# Redesigning a minibinder for a YbaK domain protein

The target is a YbaK/aminoacyl-tRNA synthetase-associated domain-containing protein from Actinomycetota.

Target sequence, possibly a single domain: MWPEAVERVASFLRASGLEGQLEELLAGAQVPPGLQLVATAFECEQRLVVALVPAGGTLDRRKLARAAACSELVTAQRPEFPFAGSTVLLEQTALTAPTVWLEAGTPRHVLGLAPAQLSRLTGARPADLTEESQKGGG

Starting minibinder: SDEEAERRFTEEFFERSFAQIPELLRGAREALRGAGSDEESIRKFLFLFFLLLFEDMLQQFPVQLRRFREERRRQQ

Computed backbone of the complex, before any changes:
Amino acid sequence: MWPEAVERVASFLRASGLEGQLEELLAGAQVPPGLQLVATAFECEQRLVVALVPAGGTLDRRKLARAAACSELVTAQRPEFPFAGSTVLLEQTALTAPTVWLEAGTPRHVLGLAPAQLSRLTGARPADLTEESQKGGG
Amino acid sequence: SDEEAERRFTEEFFERSFAQIPELLRGAREALRGAGSDEESIRKFLFLFFLLLFEDMLQQFPVQLRRFREERRRQQ
């Protein structure tokens, strides 16, 4: 039996005609093969903006603000997948991954999707959202 | 009839998908430009994004049709 939050994601997927790859992660288990995305939420002028970036990358807030046509972003509480009512942006390099993984209701549950399918379900728009690592900082 | 229902399902699936894809491309263009990509890079990337969206549509159709058929069968 899924937790309530996970069941809401599962119900959305069923209504969309998808069975999805909704999985529970056991303690110590690794995310299945694919690219893990981290969702971070901000508020901009009474609307939510959700950024989806690879876990190994760092969100560049200035790039995000420009991509979302926003002058100022304030950290907000992250809505649940599918981020209904939010402007969703996806780091563009994620589109080449065969599967992306997102938290699905709880930190121990993940949802696997093809990136194009993620965009069709959430309206996610690709853009350059991540910082370039600075060489020489070491 | 089952044949008429499947035809309507098919028409609606592609109609929705063809309406959706241009909206996603427009949004992607706006986001890419906002984030600072140059116009040539945007055009190349939008072509890739279109191909990926179109491929997903084609891959999803048989899956969705199978589920449509299964749901109708349960209603017998």
């Amino acid at each position: 039996m899924w937790p309530e939050a996970v069941e809401r994601v599962a119900s959305f997927l069923r209504a969309s005609g998808l069975e999805g790859q909704l999985e529970e992660l056991l303690a110590g288990a690794q995310v299945p093969p694919g690219l893990q995305l981290v969702a971070t939420a901000f508020e901009c002028e009474q609307r939510l903006v959700v950024a989806l970036v690879p876990a190994g990358g760092t969100l560049d807030r200035r790039k995000l603000a420009r991509a979302a046509a926003c002058s100022e972003l304030v950290t907000a509480q992250r809505p649940e997948f599918p981020f209904a009512g939010s402007t969703v942006l996806l780091e563009q390099t994620a589109l080449t991954a065969p599967t992306v993984w997102l938290e699905a209701g709880t930190p121990r549950h993940v949802l696997g999707l093809a990136p194009a399918q993620l965009s069709r379900l959430t309206g996610a728009r690709p853009a350059d959202l991540t910082e370039e690592s600075q060489k020489g900082g070491g | 009839s089952d044949e008429e229902a499947e035809r309507r399902f098919t028409e609606e699936f592609f109609e929705r998908s063809f309406a959706q894809i241009p909206e996603l491309l427009r949004g992607a263009r706006e986001a890419l430009r906002g984030a600072g990509s140059d116009e040539e890079s945007i055009r190349k990337f939008l072509f890739l994004f279109f191909l990926l969206l179109f491929e997903d549509m084609l891959q999803q159709f048989p899956v969705q049709l199978r589920r449509f058929r299964e749901e109708r069968r349960r209603q017998q």

Every structure and every effect on binding described here is a computed prediction, not a measurement.

## Round 1: D56W and R67M

The starting design is the first template. Both replacements remove a charge from its second helix: D56 lies against target A116 and Q117 and forms a salt bridge with target R120, while R67 pairs with target E19.

This variant is predicted to bind far more weakly than the template. It has no reliable placement on the target, so its contacts cannot be read. Losing the salt bridges is a plausible cause, though either replacement could be responsible.

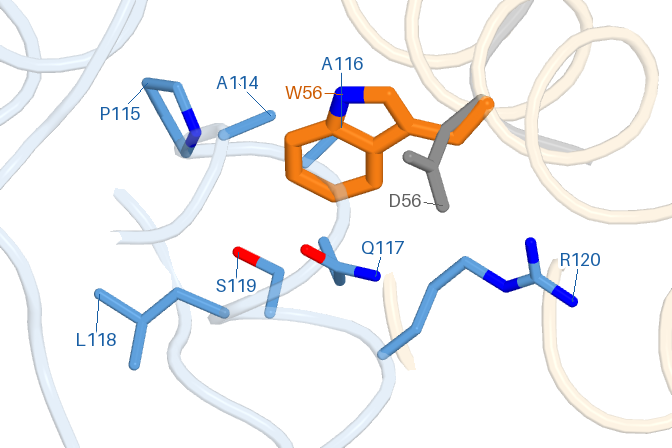
D56W overlaid on the template's pose near target A116, Q117 and R120, with the old side chain gray, the new one orange and target residues blue. In every panel, a dashed line is a polar contact in that particular model; the text follows the consensus of the predictions, so the two can differ.

## Round 2: Q20D and D56F

Q20, on the first helix, hydrogen-bonds to target R120, including its backbone. D56 reaches the same arginine from the second helix.

The pair is expected to weaken the complex greatly, and no trustworthy arrangement emerges. Phenylalanine cannot form a salt bridge, and an aspartate at 20 may be too short to reproduce the glutamine's bonds.

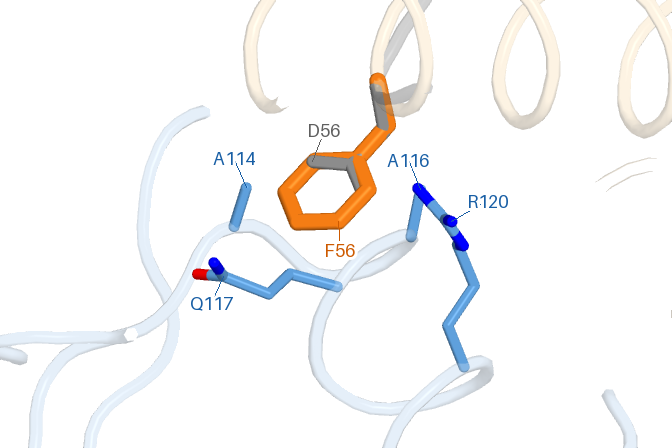
D56F overlaid on the template's pose, beside target A116, Q117 and R120.

## Round 3: L32F, F49M and L53E

Binder L32 rests on target P126, F49 on target L95, S119 and P126, and L53 on target A116 and R120.

With these replacements, predicted binding drops steeply. The docking is uncertain, but reshaping this nonpolar surface while inserting a charge probably spoils its fit.

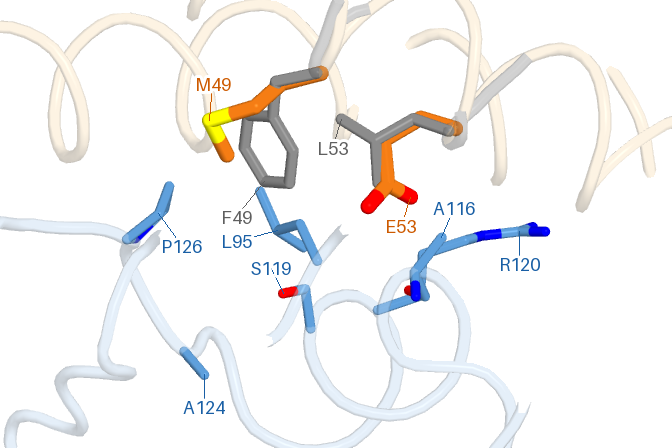
F49M and L53E overlaid on the template's pose, among target L95, A116, R120 and P126.

## Round 4: A31Y, F49M and D56H

Binder A31 touches target R125. It changes together with F49, the ring beside target L95 and P126, and D56, the partner of target R120.

Relative to the template, modelled binding deteriorates sharply, with no dependable pose. Tyrosine may crowd the space around 31, but the lost ring or lost charge could equally explain the result.

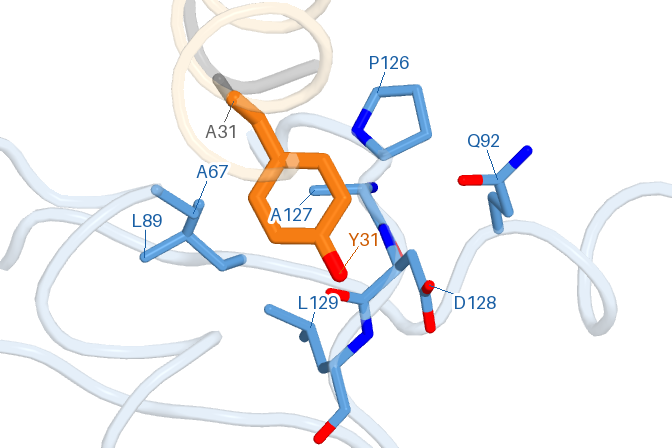
A31Y overlaid on the template's pose, near target A67, L89 and P126.

## Round 5: L52F and D56P

On the second helix, L52 leans against target L95, about a turn from D56 and its bridge to target R120.

The prediction classes this variant as strongly affinity-reducing and leaves its position unresolved. Proline removes the charge and lacks the backbone NH that a helix needs, so it is the more obvious suspect. The larger ring at 52 cannot be judged separately.

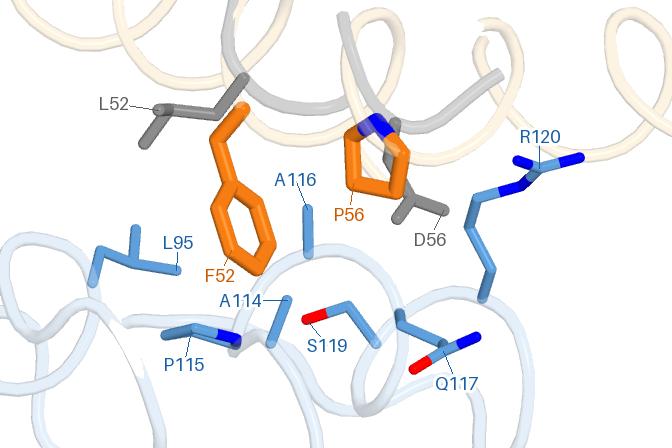
L52F and D56P overlaid on the template's pose, facing target L95, A116 and R120.

## Round 6: A28S and Q64A

A28, on the first helix, sits against target P126. Q64, on the second, contacts target G17 in a loop.

Under these replacements, predicted binding is essentially unaffected, and the template stays. S28 hydrogen-bonds to the backbone of target P126, while A64 only grazes target G17. Binder A31 also gains contact with target A67, and binder V63 with target E19. Gains and losses may cancel, or all may be minor.

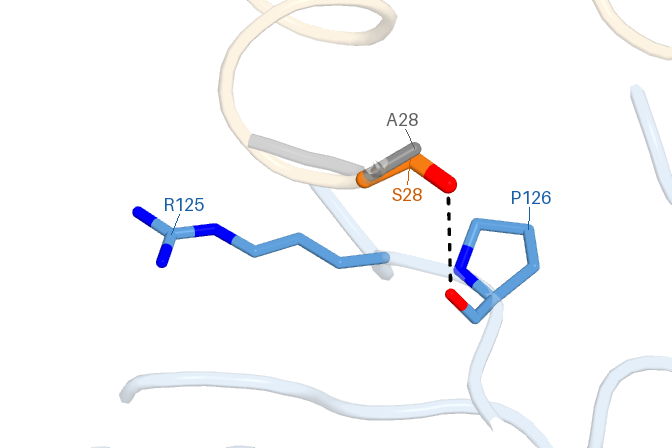
A28S beside target R125 and P126.

## Round 7: A35Y and F49I

A35, late in the first helix, touches target A67. F49 spans target L95, S119 and P126.

In this variant, the modelled association is much weaker than in the template, with no settled binding mode. Isoleucine is hydrophobic, but its branched shape may not cover what a flat ring does. The bulk at 35 could also contribute.

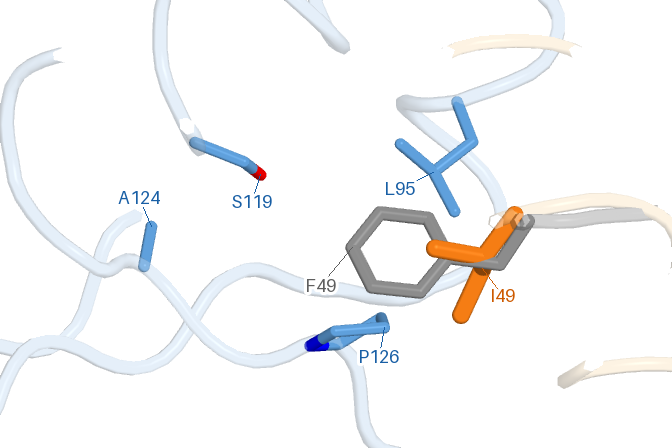
F49I overlaid on the template's pose, near target L95, S119 and P126.

## Round 8: E23W, A35Y and Q60Y

Aromatic rings replace binder E23, which has no consistent target contact, A35, which meets target A67, and Q60, which just brushes target L18, Q117 and R120.

The combination is expected to weaken the complex. Each ring finds a partner: W23 meets target G123, Y35 target K63 and D128, and Y60 target S16 and R120. Binder R67 also bonds to the backbone of target R14.

However, binder S17 and Q20 each lose a hydrogen bond to target R120, and binder L24 loses contact with it. The added contacts apparently do not repay the disturbance around this arginine.

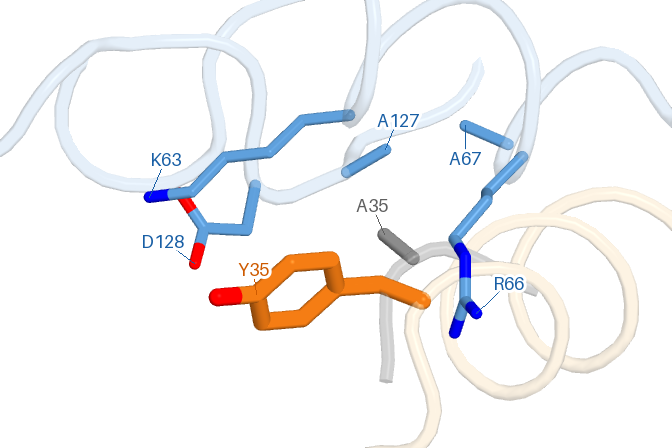
A35Y near target K63, A67 and D128.

## Round 9: L24I and L32V

Both leucines belong to the first helix. L24 nestles against target S119, R120 and G123, and L32 against target P126.

If both are replaced, binding is predicted to fall a long way, and the pose becomes unreliable. The changes look conservative, but isoleucine and valine branch close to the backbone, which may shorten their reach and suits a helix less well.

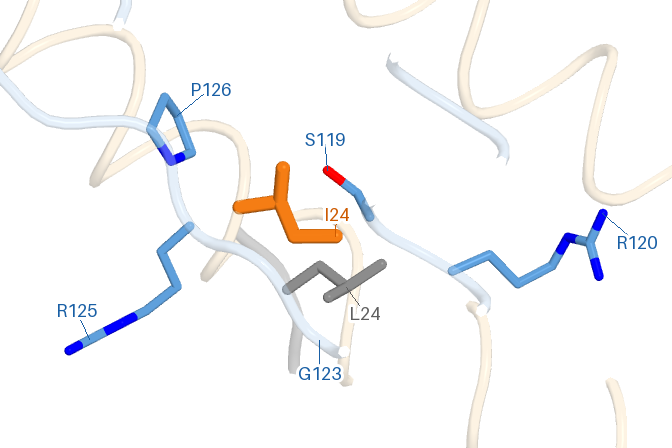
L24I near target S119, R120 and G123.

## Round 10: A31G, F49L and Q64P

The outgoing residues are A31, next to target R125, F49, against target L95, S119 and P126, and Q64, next to target G17.

Computed binding declines severely from the template's level, without a credible docking. Glycine and proline both tend to destabilize helices, so the binder's fold may suffer along with the fit at 49.

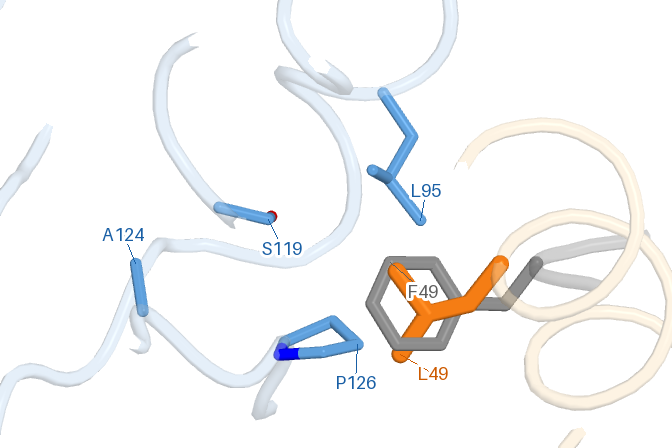
F49L near target L95, S119 and P126.

## Round 11: L24V and D56N

Binder L24 and D56 flank target R120, the first through nonpolar contact and the second through charge.

This variant falls well into the affinity-reducing class in the prediction, and its placement is uncertain. Asparagine keeps roughly the shape of aspartate without its charge, which hints that the charge matters. The shorter side chain at 24 is an alternative explanation.

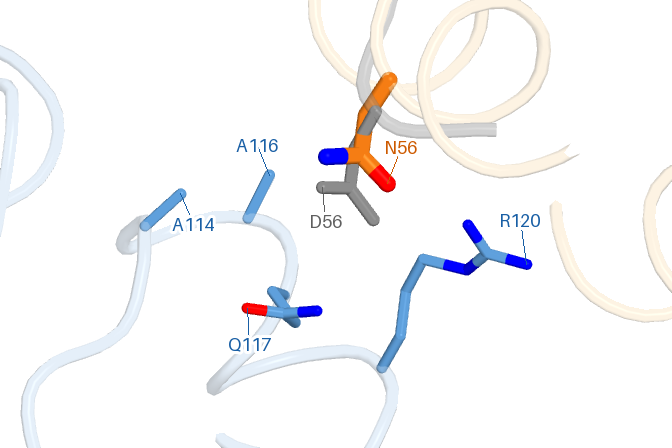
D56N overlaid on the template's pose, beside target A116, Q117 and R120.

## Round 12: F49V and Q60I

F49 covers target L95, S119 and P126, whereas Q60 only skims target L18, Q117 and R120.

Under this pair, modelled binding is far worse, and no convincing complex forms. Since Q60 makes so little contact, the likelier cause is a gap left by shrinking the ring to valine.

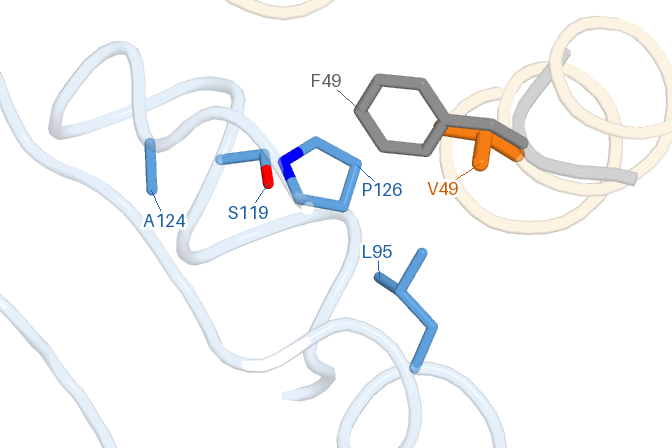
F49V overlaid on the template's pose, near target L95, S119 and P126.

## Round 13: A35R and F49L

A long, positive side chain replaces binder A35 beside target A67, and leucine replaces F49 beside target L95 and P126.

The variant's predicted hold on the target is much weaker than the template's, with no firm pose. Arginine may be unwelcome near target K63 and R66. The loss of F49 also recurs, although it never occurs alone.

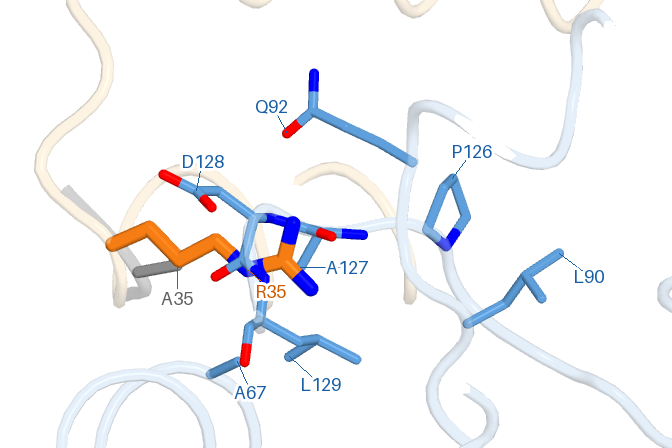
A35R overlaid on the template's pose, near target A67, A127 and D128.

## Round 14: L53N and D56H

Binder L53 and D56 both contact target A116 and R120, and D56 also touches target Q117.

These replacements are expected to loosen the complex considerably. N53 makes only faint contact with target A116, S119 and R120. H56 still meets target A116 and Q117, but the salt bridge is gone. Farther away, binder F45 loses target P126 and binder Q64 loses target G17, suggesting that this patch helps seat the whole second helix.

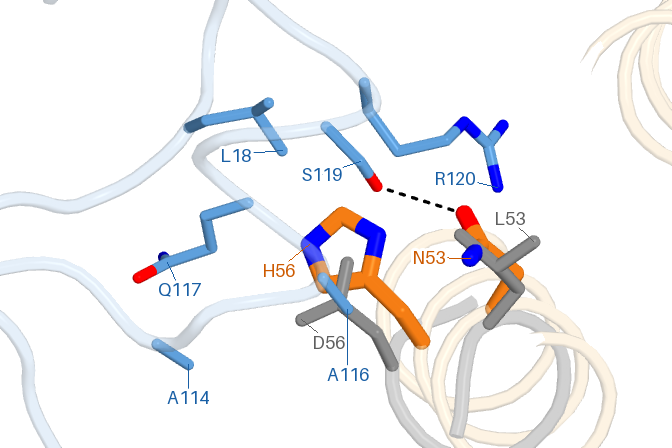
L53N and D56H facing target A116, Q117, S119 and R120.

## Round 15: A28V, A35P and L53V

Binder A28 touches target P126, A35 touches target A67, and L53 lies across target A116 and R120.

With all of them replaced, predicted binding goes down markedly and the pose is undetermined. Valine may be too bulky at 28 and too short at 53, while proline could distort the first helix.

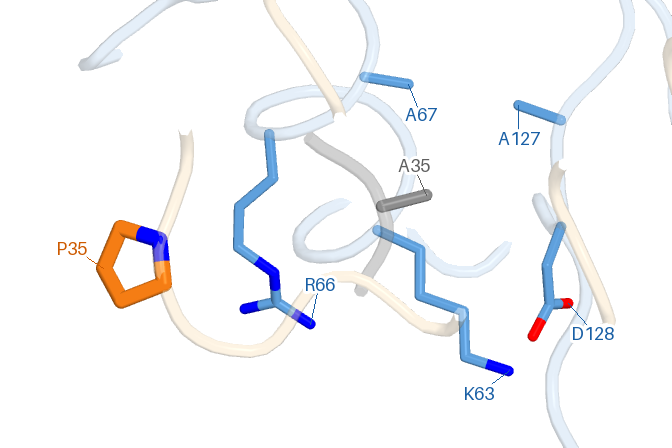
A35P overlaid on the template's pose, near target K63, A67 and D128.

## Round 16: A28S, A35S and V63I

Serines replace the binder alanines facing target P126 and A67. V63, on the second helix, has no lasting contact with the target.

Relative to the template, computed binding improves, and this variant becomes the new template. S28 hydrogen-bonds to the backbone of target P126, S35 meets target D128, and binder A31 gains target A67. I63 remains without a regular partner.

Serine adds a hydroxyl with little bulk, which probably suits the exposed backbone here. A28S brings no net gain alongside Q64A in round 6, so its bond may not be the whole explanation.

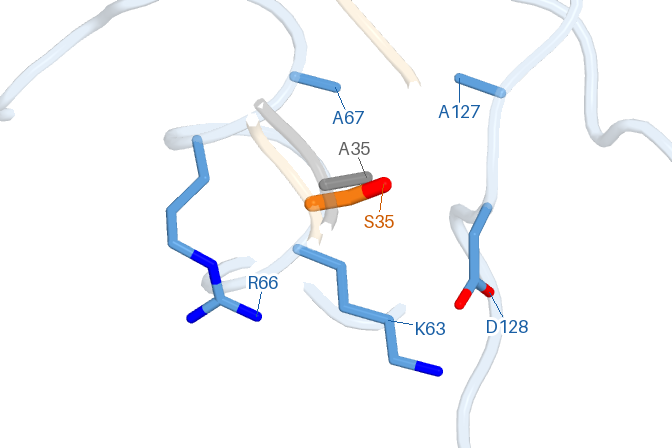
A35S near target K63, A67 and D128.

## Round 17: F45T and R67M

At opposite ends of the second helix, F45 lies against target Q92, L95 and P126, and R67 forms a salt bridge with target E19.

The prediction classes this pair as affinity-enhancing, and both replacements join the template. T45 hydrogen-bonds to target Q92, M67 settles against target G17, and binder M57 gains contact with target R120.

A small polar group may suit the target glutamine better than a ring, though neither replacement can take sole credit. The bridge to target E19 appears dispensable, which points to D56W as the likelier problem in round 1.

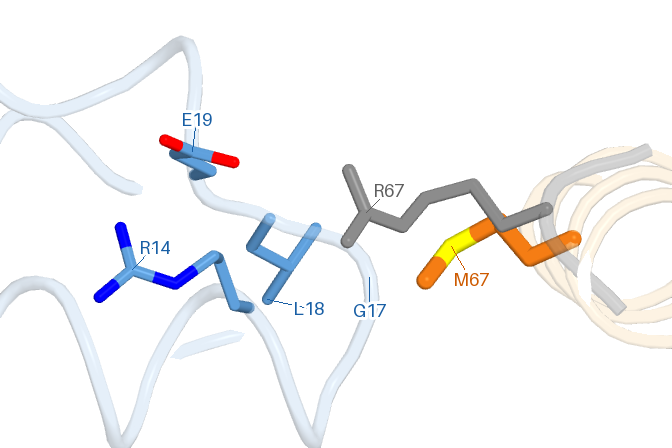
R67M near target R14, G17 and E19.

## Round 18: A31V, D56E and M67L

In the current template, A31 touches target A67, D56 contacts target A116 and Q117 and bridges to target R120, and M67 touches target G17.

Under these replacements, predicted binding is worse, so the template stays. V31 reaches target A67, L89, R125 and A127, and binder S28 and T45 gain close contact with target P126. However, E56 loses the salt bridge, and L67 only brushes target R14, S16 and G17. Binder S28 loses its hydrogen bond, L24 loses target S119, and S35 loses target K63.

Glutamate keeps the charge but may be too long to position it, and valine may nudge the first helix out of place.

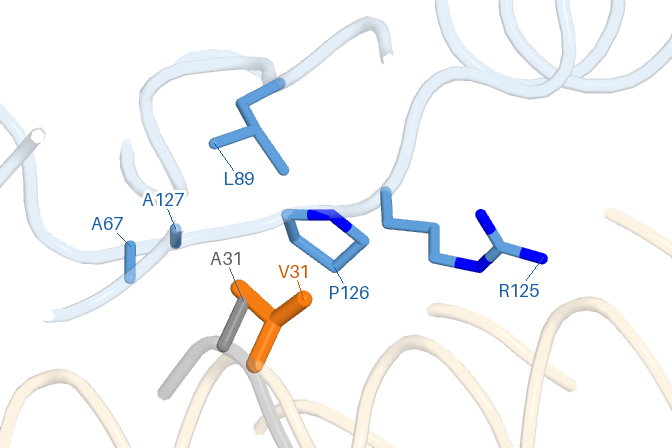
A31V among target A67, L89, R125 and A127.

## What this target wants from a binder

The best design comes from round 17. It carries A28S, A35S, F45T, V63I and R67M, has a confidently modelled interface, and is predicted to bind far better than the start.

Final minibinder: SDEEAERRFTEEFFERSFAQIPELLRGSREALRGSGSDEESIRKTLFLFFLLLFEDMLQQFPIQLRMFREERRRQQ

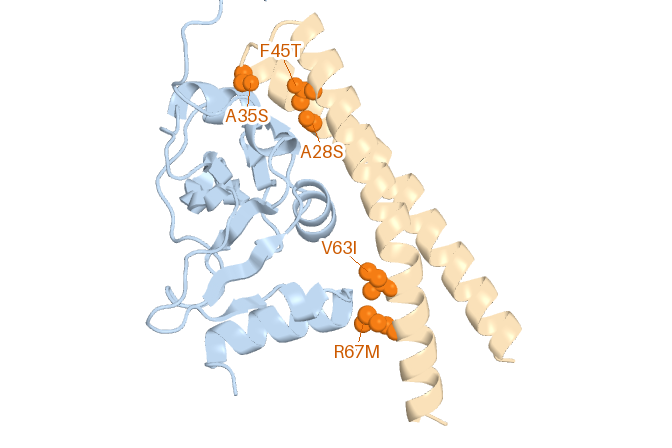
The final complex, with the target pale blue, the binder pale orange and side chains that differ from the start as orange spheres.

Because replacements always come in groups, preferences at single positions are inferences. The predictions favor surrounding target R120 with hydrogen bonds from binder S17 and Q20, nonpolar contact from L24, L53 and M57, and a salt bridge from D56. Every variant lacking that aspartate fares worse.

They also favor a hydrophobic face over target L95 and P126, formed by binder L32, L48, F49 and L52. No variant with a nonaromatic residue at 49 holds up.

Around this face, the predictions favor small side chains: alanine at binder position 31, serines at 28 and 35 bonding to the backbone of target P126 and D128, and threonine at 45 for target Q92. Near the binder's far end, Q64 bonds to the backbone of target S16, and uncharged M67 suits target G17.

The predictions argue against proline or glycine within the helices, isoleucine or valine in place of the interface leucines, and added bulk that gains contacts at the expense of those around target R120.